The binder covers a mostly nonpolar helical surface on a DUF302 domain-containing protein from Dyella, along with a neighboring strand and a rim of polar residues. All structures here are computed, so every effect on binding should be read as a prediction rather than a measurement.

Target sequence: MSSPTRNGIMQFPSAFDVATTIDRLRQALESHGVTVFAHIDFSGDAARAGLAMRTEQMLIFGNPKAGTPLMQQESLAGLDLPLKALVWDDGQGATWVACNAPEYIIARHGLPDAMAANLAGPLPLLKQASSR

Starting binder: DYYLDLIEKAKEVIERFREDGNEENIKEAWEMYDELNDVLQNGEFEDEEIKEELARLFYIITFLLLEADN

This is the structural model for those sequences.
Amino acid sequence: MSSPTRNGIMQFPSAFDVATTIDRLRQALESHGVTVFAHIDFSGDAARAGLAMRTEQMLIFGNPKAGTPLMQQESLAGLDLPLKALVWDDGQGATWVACNAPEYIIARHGLPDAMAANLAGPLPLLKQASSR
Amino acid sequence: DYYLDLIEKAKEVIERFREDGNEENIKEAWEMYDELNDVLQNGEFEDEEIKEELARLFYIITFLLLEADN
Repeated sequence: MSSPTRNGIMQFPSAFDVATTIDRLRQALESHGVTVFAHIDFSGDAARAGLAMRTEQMLIFGNPKAGTPLMQQESLAGLDLPLKALVWDDGQGATWVACNAPEYIIARHGLPDAMAANLAGPLPLLKQASSR
Repeated sequence: DYYLDLIEKAKEVIERFREDGNEENIKEAWEMYDELNDVLQNGEFEDEEIKEELARLFYIITFLLLEADN
């Protein structure tokens, strides 16, 4: 999990099912001053359209104080902001959490490497909330 | 000076964690995470260099905690 980005993605297992993981992530983020802007229920949306898929949901979260400096320097960075946590059931008994690595977003948009720090704060919260 | 003391404490927490990622040092790192998070969100800084150093130490602690096994 250290320089864990494979194709710019950080991924780790959750000890809980998708719904419980989402609830725990939201609580951890909000209790530490991170706003949850949106929840997208991909599998629920699919079911409403008559399509089946494994359970998958997403949280979109951030802190304007963290992301605004990036967009002040490079407006296109807003395509990858706010950060997102994808949570899904792999059908093999495991639930996973993934998000874009801050370093990947920074490099993609040609921003100074040091600005990865602006996005990194919430990541340990996601991992801790996914653990028993 | 509180901010200067906090910088020194954060450096010590980081050093201990790097030497040994045991449960006590992980707990200290989470406590420092919470304090730095609060200070960076709510603190008033006359010296921008102090704010930048605290932010840098916070990033190091987030990285160490992200790598820690639970």

The 70-residue minibinder meets the target with its second and third helices. Helix 2 reaches target H32, K65 and L125, while helix 3 follows the target from A116 to K127. Both touch target G121 and P124. Each mutant is made from the parent sequence, meaning the best design so far, and is compared with it. All mutations are in the binder.

## Mutant 1: Y59E, F63L

In helix 3, Y59 hydrogen-bonds to target E103 and lies against A116, A117 and A120, while F63 has no consistent partner. The pair is predicted to leave the stability of the complex about unchanged. E59 keeps only target A117, and L63 grazes A120. Binder T62 gains target A120 and G121 as binder F58 loses G121, so repacking may offset the missing tyrosine. Neither mutation is kept.

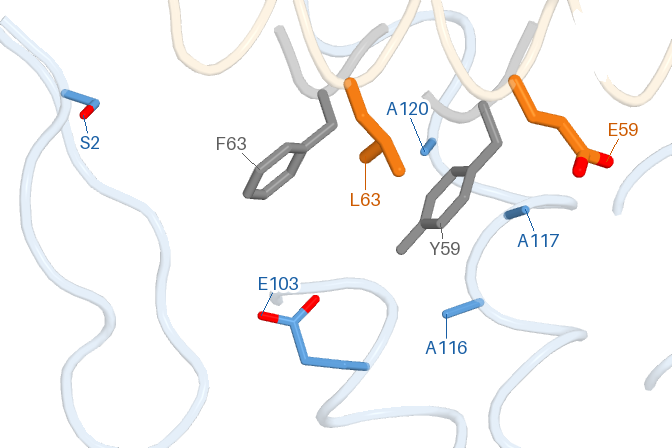
Y59E and F63L near target E103, A116, A117 and A120, with old side chains in gray, new ones in orange and target residues in blue. Here and below, any dashes link polar atoms that lie close in one sampled model; some don't hold up in repeat predictions, and the text doesn't count them.

## Mutant 2: N37F, F58W, L66I

N37 in helix 2 hydrogen-bonds to the backbone of target H32. In helix 3, F58 rests on target G121, and L66 contacts target M10, L123, P124 and K127. These mutations are predicted to destabilize the complex strongly. No reliable binding arrangement emerges, so the cause is uncertain. Phenylalanine cannot make the asparagine's hydrogen bond, and the other two mutations may spoil the fit of helix 3.

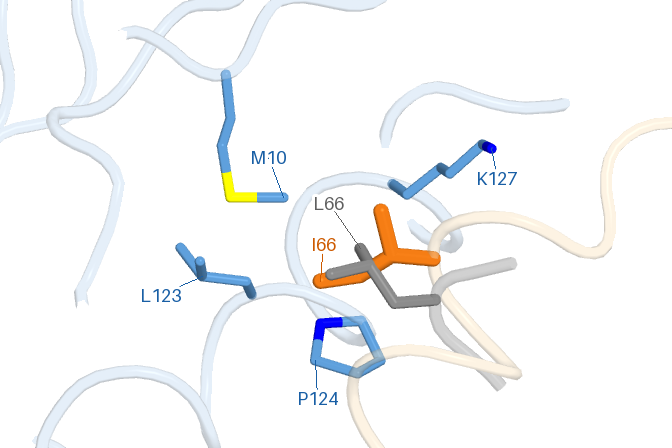
L66I beside target M10, L123, P124 and K127.

## Mutant 3: Y33W, Y59S, N70E

Y33 in helix 2 hydrogen-bonds to the backbone of target G121 and touches L125. Y59 spans target E103 and the three alanines, and the terminal N70 hydrogen-bonds to target S131. The combination is predicted to destabilize the complex. W33 lies against target H32 and L125, S59 retains only target A117, and E70 brushes target K127. Binder T62 and F63 both gain target A120, but this apparently cannot repay the hydrogen bonds lost at the mutated sites.

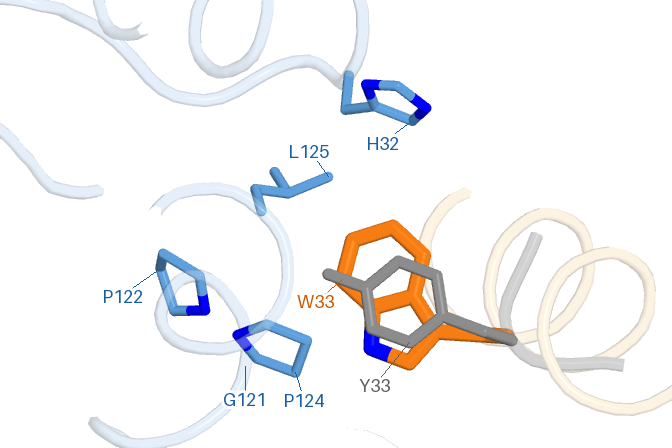
Y33W among target H32, G121, P124 and L125.

## Mutant 4: T62A, L66Y, E67Y

All three sites are in helix 3. T62 touches target P124, L66 sits among target M10, L123, P124 and K127, and E67 only skims target S2 and K127. This mutant is predicted to stabilize the complex and becomes the parent sequence.

Y66 keeps the leucine's contacts, including a backbone hydrogen bond to target K127, and extends to target S2 and F12. A62 meets target A120 as well as P124, and Y67 rests on target S2. Binder Y33 also gains target P124, and binder F63 gains target M10 and L123. The larger ring probably fills the nonpolar patch between strand and helix, while alanine may allow a closer approach. Their separate contributions are unknown.

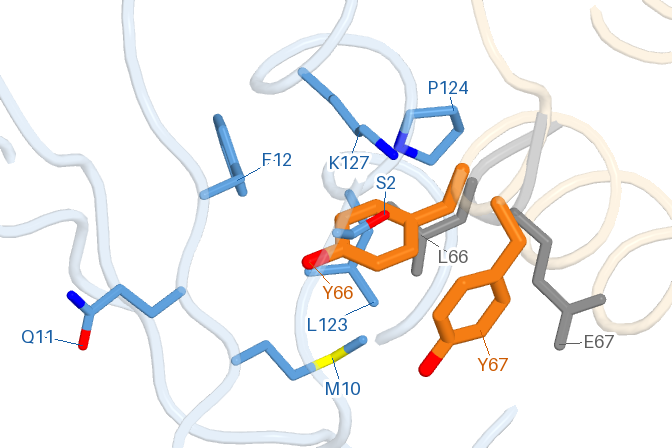
L66Y and E67Y with target S2, M10, F12, L123, P124 and K127.

## Mutant 5: L65A, Y66H

L65 leans on target P124, and its neighbor Y66 covers the patch around target M10, F12 and L123. Mutating both is predicted to destabilize the complex severely. The binder cannot be placed with confidence. A likely explanation is that a methyl group and a smaller, more polar ring bury too little nonpolar surface.

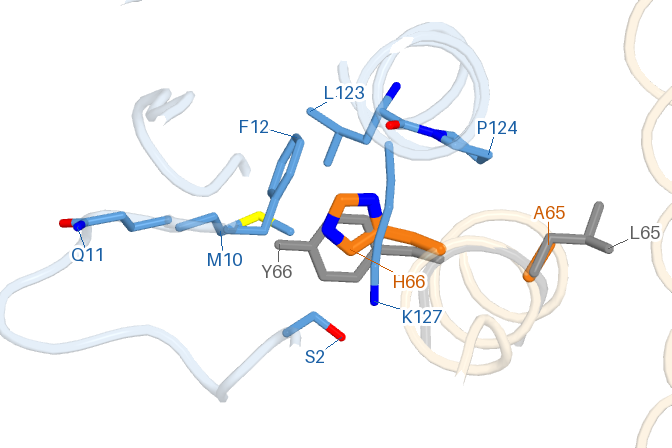
Y66H and L65A facing target M10, F12, L123 and P124.

## Mutant 6: Q41N, Y66K

Q41 in helix 2 makes a backbone hydrogen bond to target K65, and Y66 bridges the target's strand and helix. The prediction is a greatly destabilized complex, with no dependable structure from which to read contacts. Lysine would bring a positive charge to nonpolar residues near target K127, which seems unfavorable, although the shorter side chain at binder position 41 may contribute.

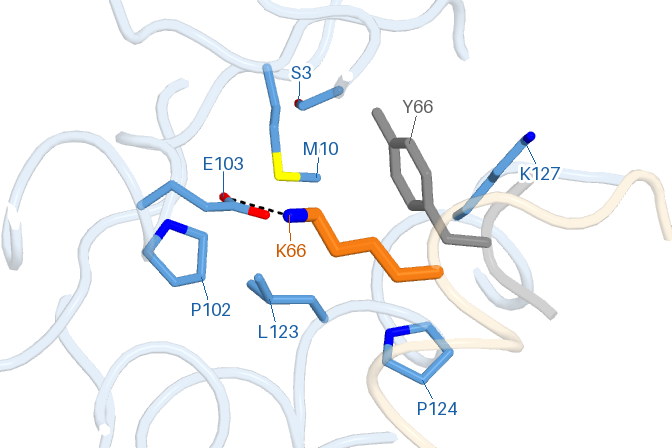
Y66K near target M10, E103, L123, P124 and K127.

## Mutant 7: F58I, L65R, D69Y

F58 covers target G121, L65 touches target P124, and D69 in the binder's tail just reaches target M1. Together the mutations are predicted to destabilize the complex sharply. The binding geometry is unresolved. Isoleucine may cover the exposed backbone of a glycine less well than a flat ring does, and arginine puts a charge at a nonpolar contact.

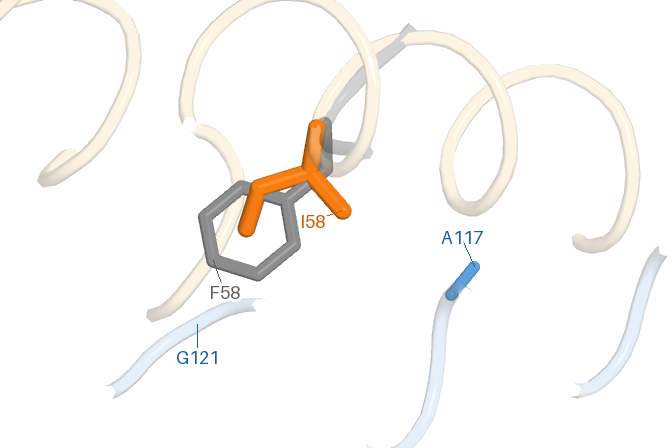
F58I beside target A117 and G121, with the mutant overlaid on the parent's pose.

## Mutant 8: W30S, F63H, Y66V

W30 in helix 2 lies across target P124, L125 and Q128. F63 contacts target M10, P102 and L123, next to the patch under binder Y66. A large destabilization of the complex is predicted, and the binder finds no well-defined position. All three replacements are smaller and two are polar, so the loss of hydrophobic packing on both helices is a plausible cause.

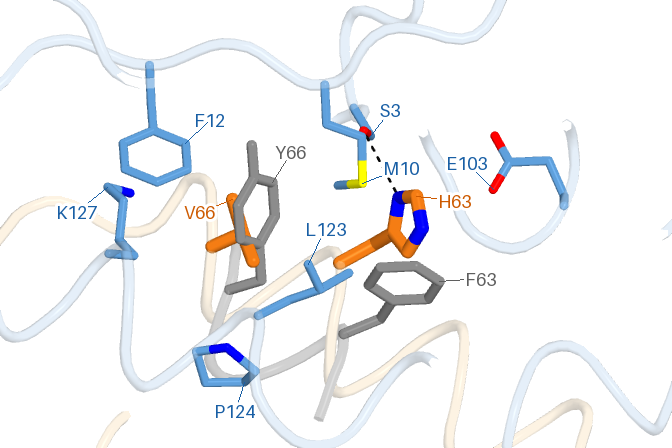
Y66V and F63H with target M10, F12, E103 and L123.

## Mutant 9: F58I, L65V, Y67I

Along helix 3, F58, L65 and Y67 touch target G121, P124 and S2, respectively. This set is predicted to destabilize the complex markedly. Its new contacts cannot be assigned reliably. The replacements are hydrophobic, but each is smaller and branched at the beta carbon, which may shorten its reach and fit the helix less comfortably.

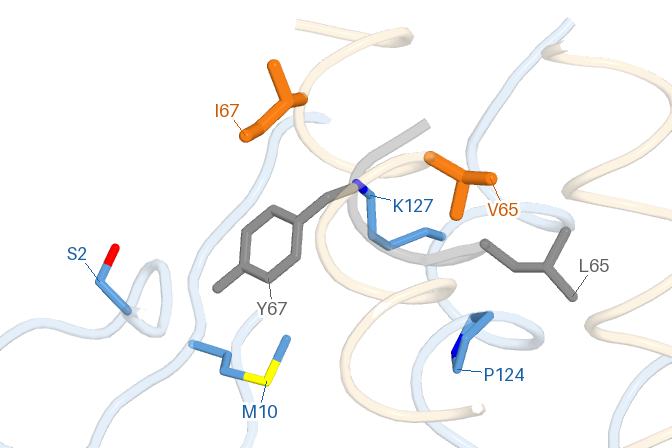
Y67I and L65V near target S2, M10, P124 and K127.

## Mutant 10: D34E, F63M, A68R

D34 in helix 2 hydrogen-bonds to target H32, F63 meets target M10, P102 and L123, and A68 in the tail grazes target K127. Predicted stability is essentially unchanged, and the parent sequence stays. E34 preserves the hydrogen bond, M63 keeps only target L123, and R68 has no lasting contact. Binder Y67 gains target M10 while binder A62 loses target A120. Either acid seems to serve at position 34, and position 63 appears not to need a ring.

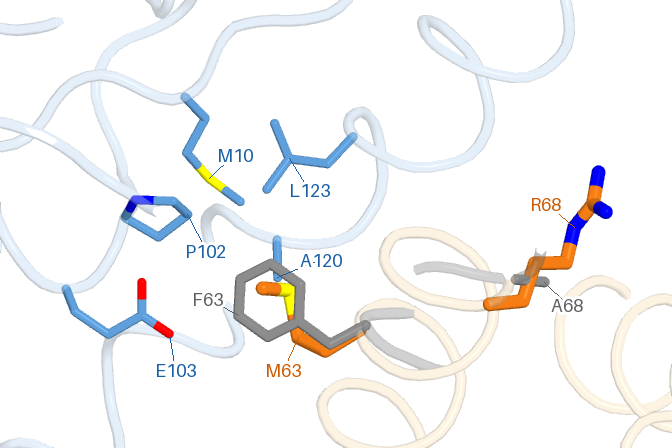
F63M and A68R, shown with target M10, P102, A120 and L123.

## Mutant 11: W30L, Y66I

W30 and Y66 reach target P124 from different helices, the first also covering target L125 and Q128 and the second the patch at target M10 and F12. Replacing them is predicted to destabilize the complex heavily. There is no trustworthy model of the new interface. Since both sites remain hydrophobic, the size or shape of at least one ring probably matters.

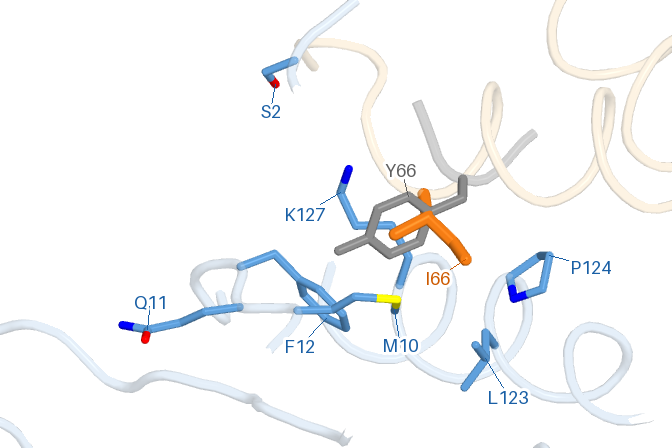
Y66I against target M10, F12, L123, P124 and K127.

## Mutant 12: Q41A, L65A, D69N

Q41 has its backbone hydrogen bond to target K65, L65 sits on target P124, and D69 lightly touches target M1. The mutations are predicted to destabilize the complex by a wide margin. A41 only brushes target K65, A65 still meets target P124, and N69 has no regular partner. Binder N37 loses its bond to target H32, and binder Y67 leaves target S2. Trimming these side chains may loosen both ends of the interface, even with Y66 present.

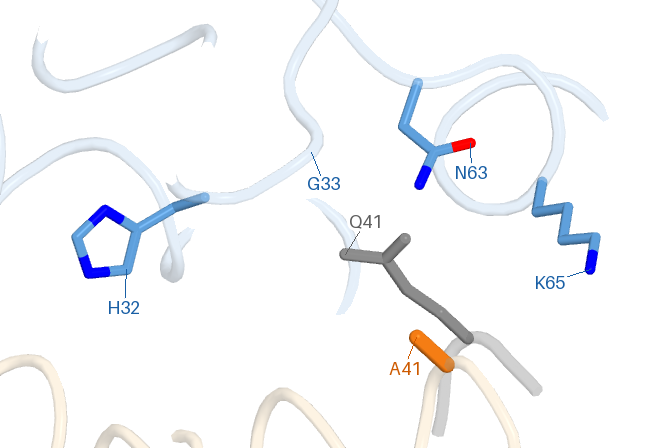
Q41A near target H32, G33, N63 and K65.

## Mutant 13: Y59L, Y66I

Y59 hydrogen-bonds to target E103 and covers A116, A117 and A120, while Y66 occupies the patch around target M10 and F12. The complex is predicted to be strongly destabilized. L59 loses target E103 and A120, although I66 retains much of the tyrosine's patch.

In helix 2, D34 and N37 lose their bonds to target H32, and Y33 leaves target L125. New contacts form from binder N42, F58 and Y67 to target K65, A117 and M10, respectively. This suggests that mutations in helix 3 can shift the whole binder into a poorer fit.

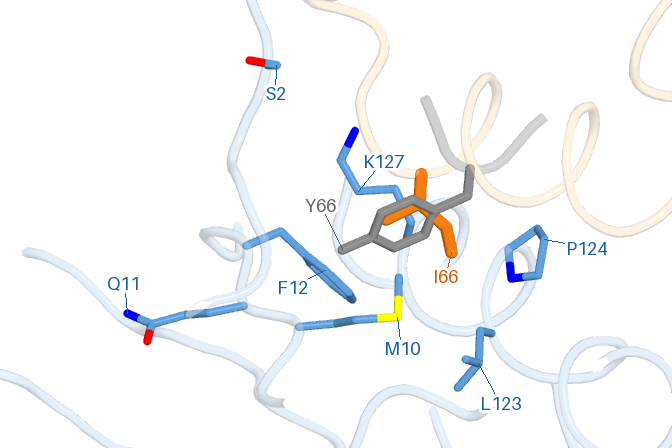
Y66I with target S2, M10, F12, L123 and P124.

## Mutant 14: N42E, A62L

N42 in helix 2 makes marginal contact with target K65, and A62 fits against target A120 and P124. The pair is predicted to destabilize the complex greatly, leaving the binder's placement uncertain. Leucine may be too bulky for a space that accepts alanine or threonine, though an effect of N42E cannot be excluded.

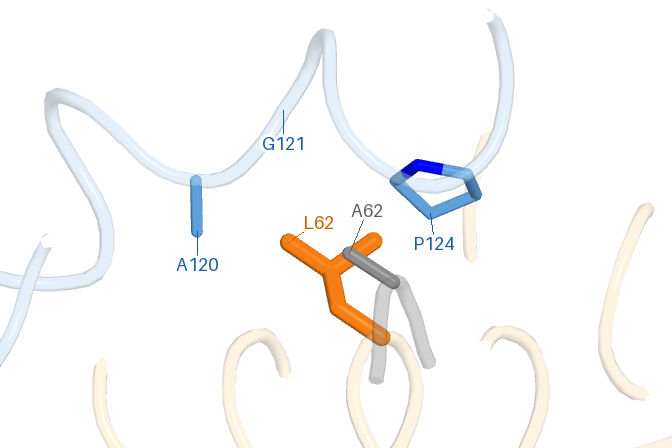
A62L beside target A120, G121 and P124.

## Mutant 15: Y33F, F63K

Y33 hydrogen-bonds to the backbone of target G121 and lies against G121, P124 and L125. F63 touches target M10, P102 and L123. These mutations are predicted to stabilize the complex, and both enter the parent sequence.

F33 keeps the ring's packing without the hydrogen bond, and K63 exchanges nonpolar contacts for a salt bridge with target E103. The charge pair may supply the gain, and the tyrosine hydroxyl may have cost as much to bury as its bond returned. Neither mutation is tested alone.

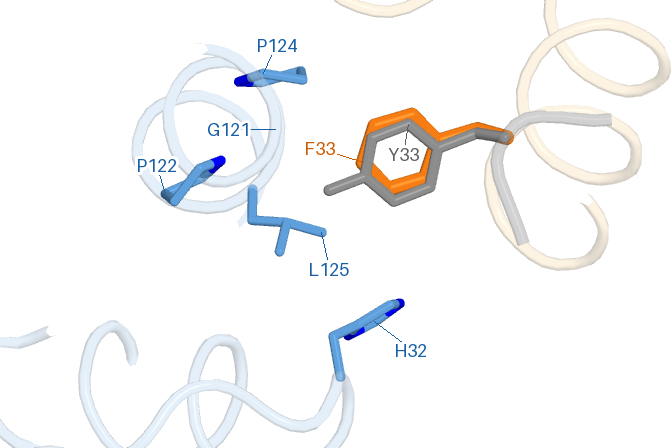
Y33F among target H32, G121, P124 and L125.

## Mutant 16: I26L, N42Y, I61A

I26 and N42 in helix 2 and I61 in helix 3 have no persistent target contacts in the parent sequence. The mutant is predicted neither to stabilize nor to destabilize the complex appreciably, and it is not kept. Y42 skims target G33 and K65, while L26 and A61 stay off the interface. Binder Q41 gains a hydrogen bond to target N63 without evident benefit. The mutated sites are probably too peripheral to matter much.

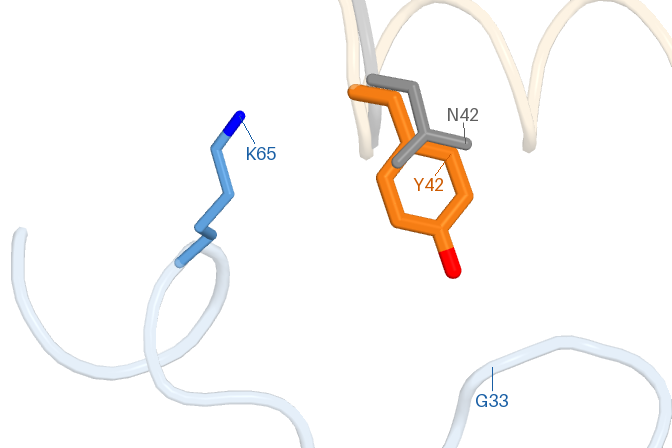
N42Y next to target G33 and K65.

## What the target wants from a binder

The best design is mutant 15, which carries Y33F, T62A, F63K, L66Y and E67Y. Its interface is modeled with confidence, and its complex is predicted to be far more stable than the starting one.

Final binder: DYYLDLIEKAKEVIERFREDGNEENIKEAWEMFDELNDVLQNGEFEDEEIKEELARLFYIIAKLLYYADN

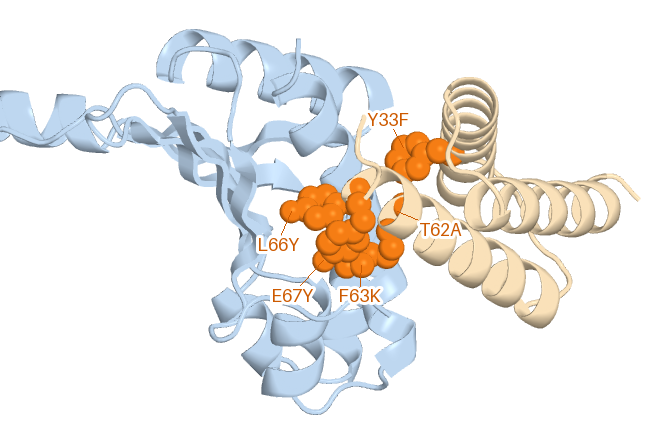
The final complex, with the target in pale blue, the binder in pale orange and side chains that differ from the start as orange spheres.

The predictions favor broad nonpolar coverage around target G121, P124 and L125, supplied by binder W30, F33, F58 and L65. They favor tyrosine at binder position 66, where it reaches target M10 and F12, and a small residue at position 62, against target A120 and P124.

At the rim, the favored design uses polar partners. Binder D34, N37 and Q41 hydrogen-bond to target H32, binder Y59 and K63 engage target E103, and binder Y67 bonds to target S2. There is some latitude here, since mutants with glutamate at binder position 34 or 59, or methionine at 63, show little predicted change.

The predictions argue against bulk at binder position 62, against shortening or charging L65, and against giving up the rings of W30 and F58. They also disfavor histidine, lysine or a beta-branched residue at position 66. Because every mutant combines mutations, each preference is an inference, with the most repeated support for keeping L65 and Y66.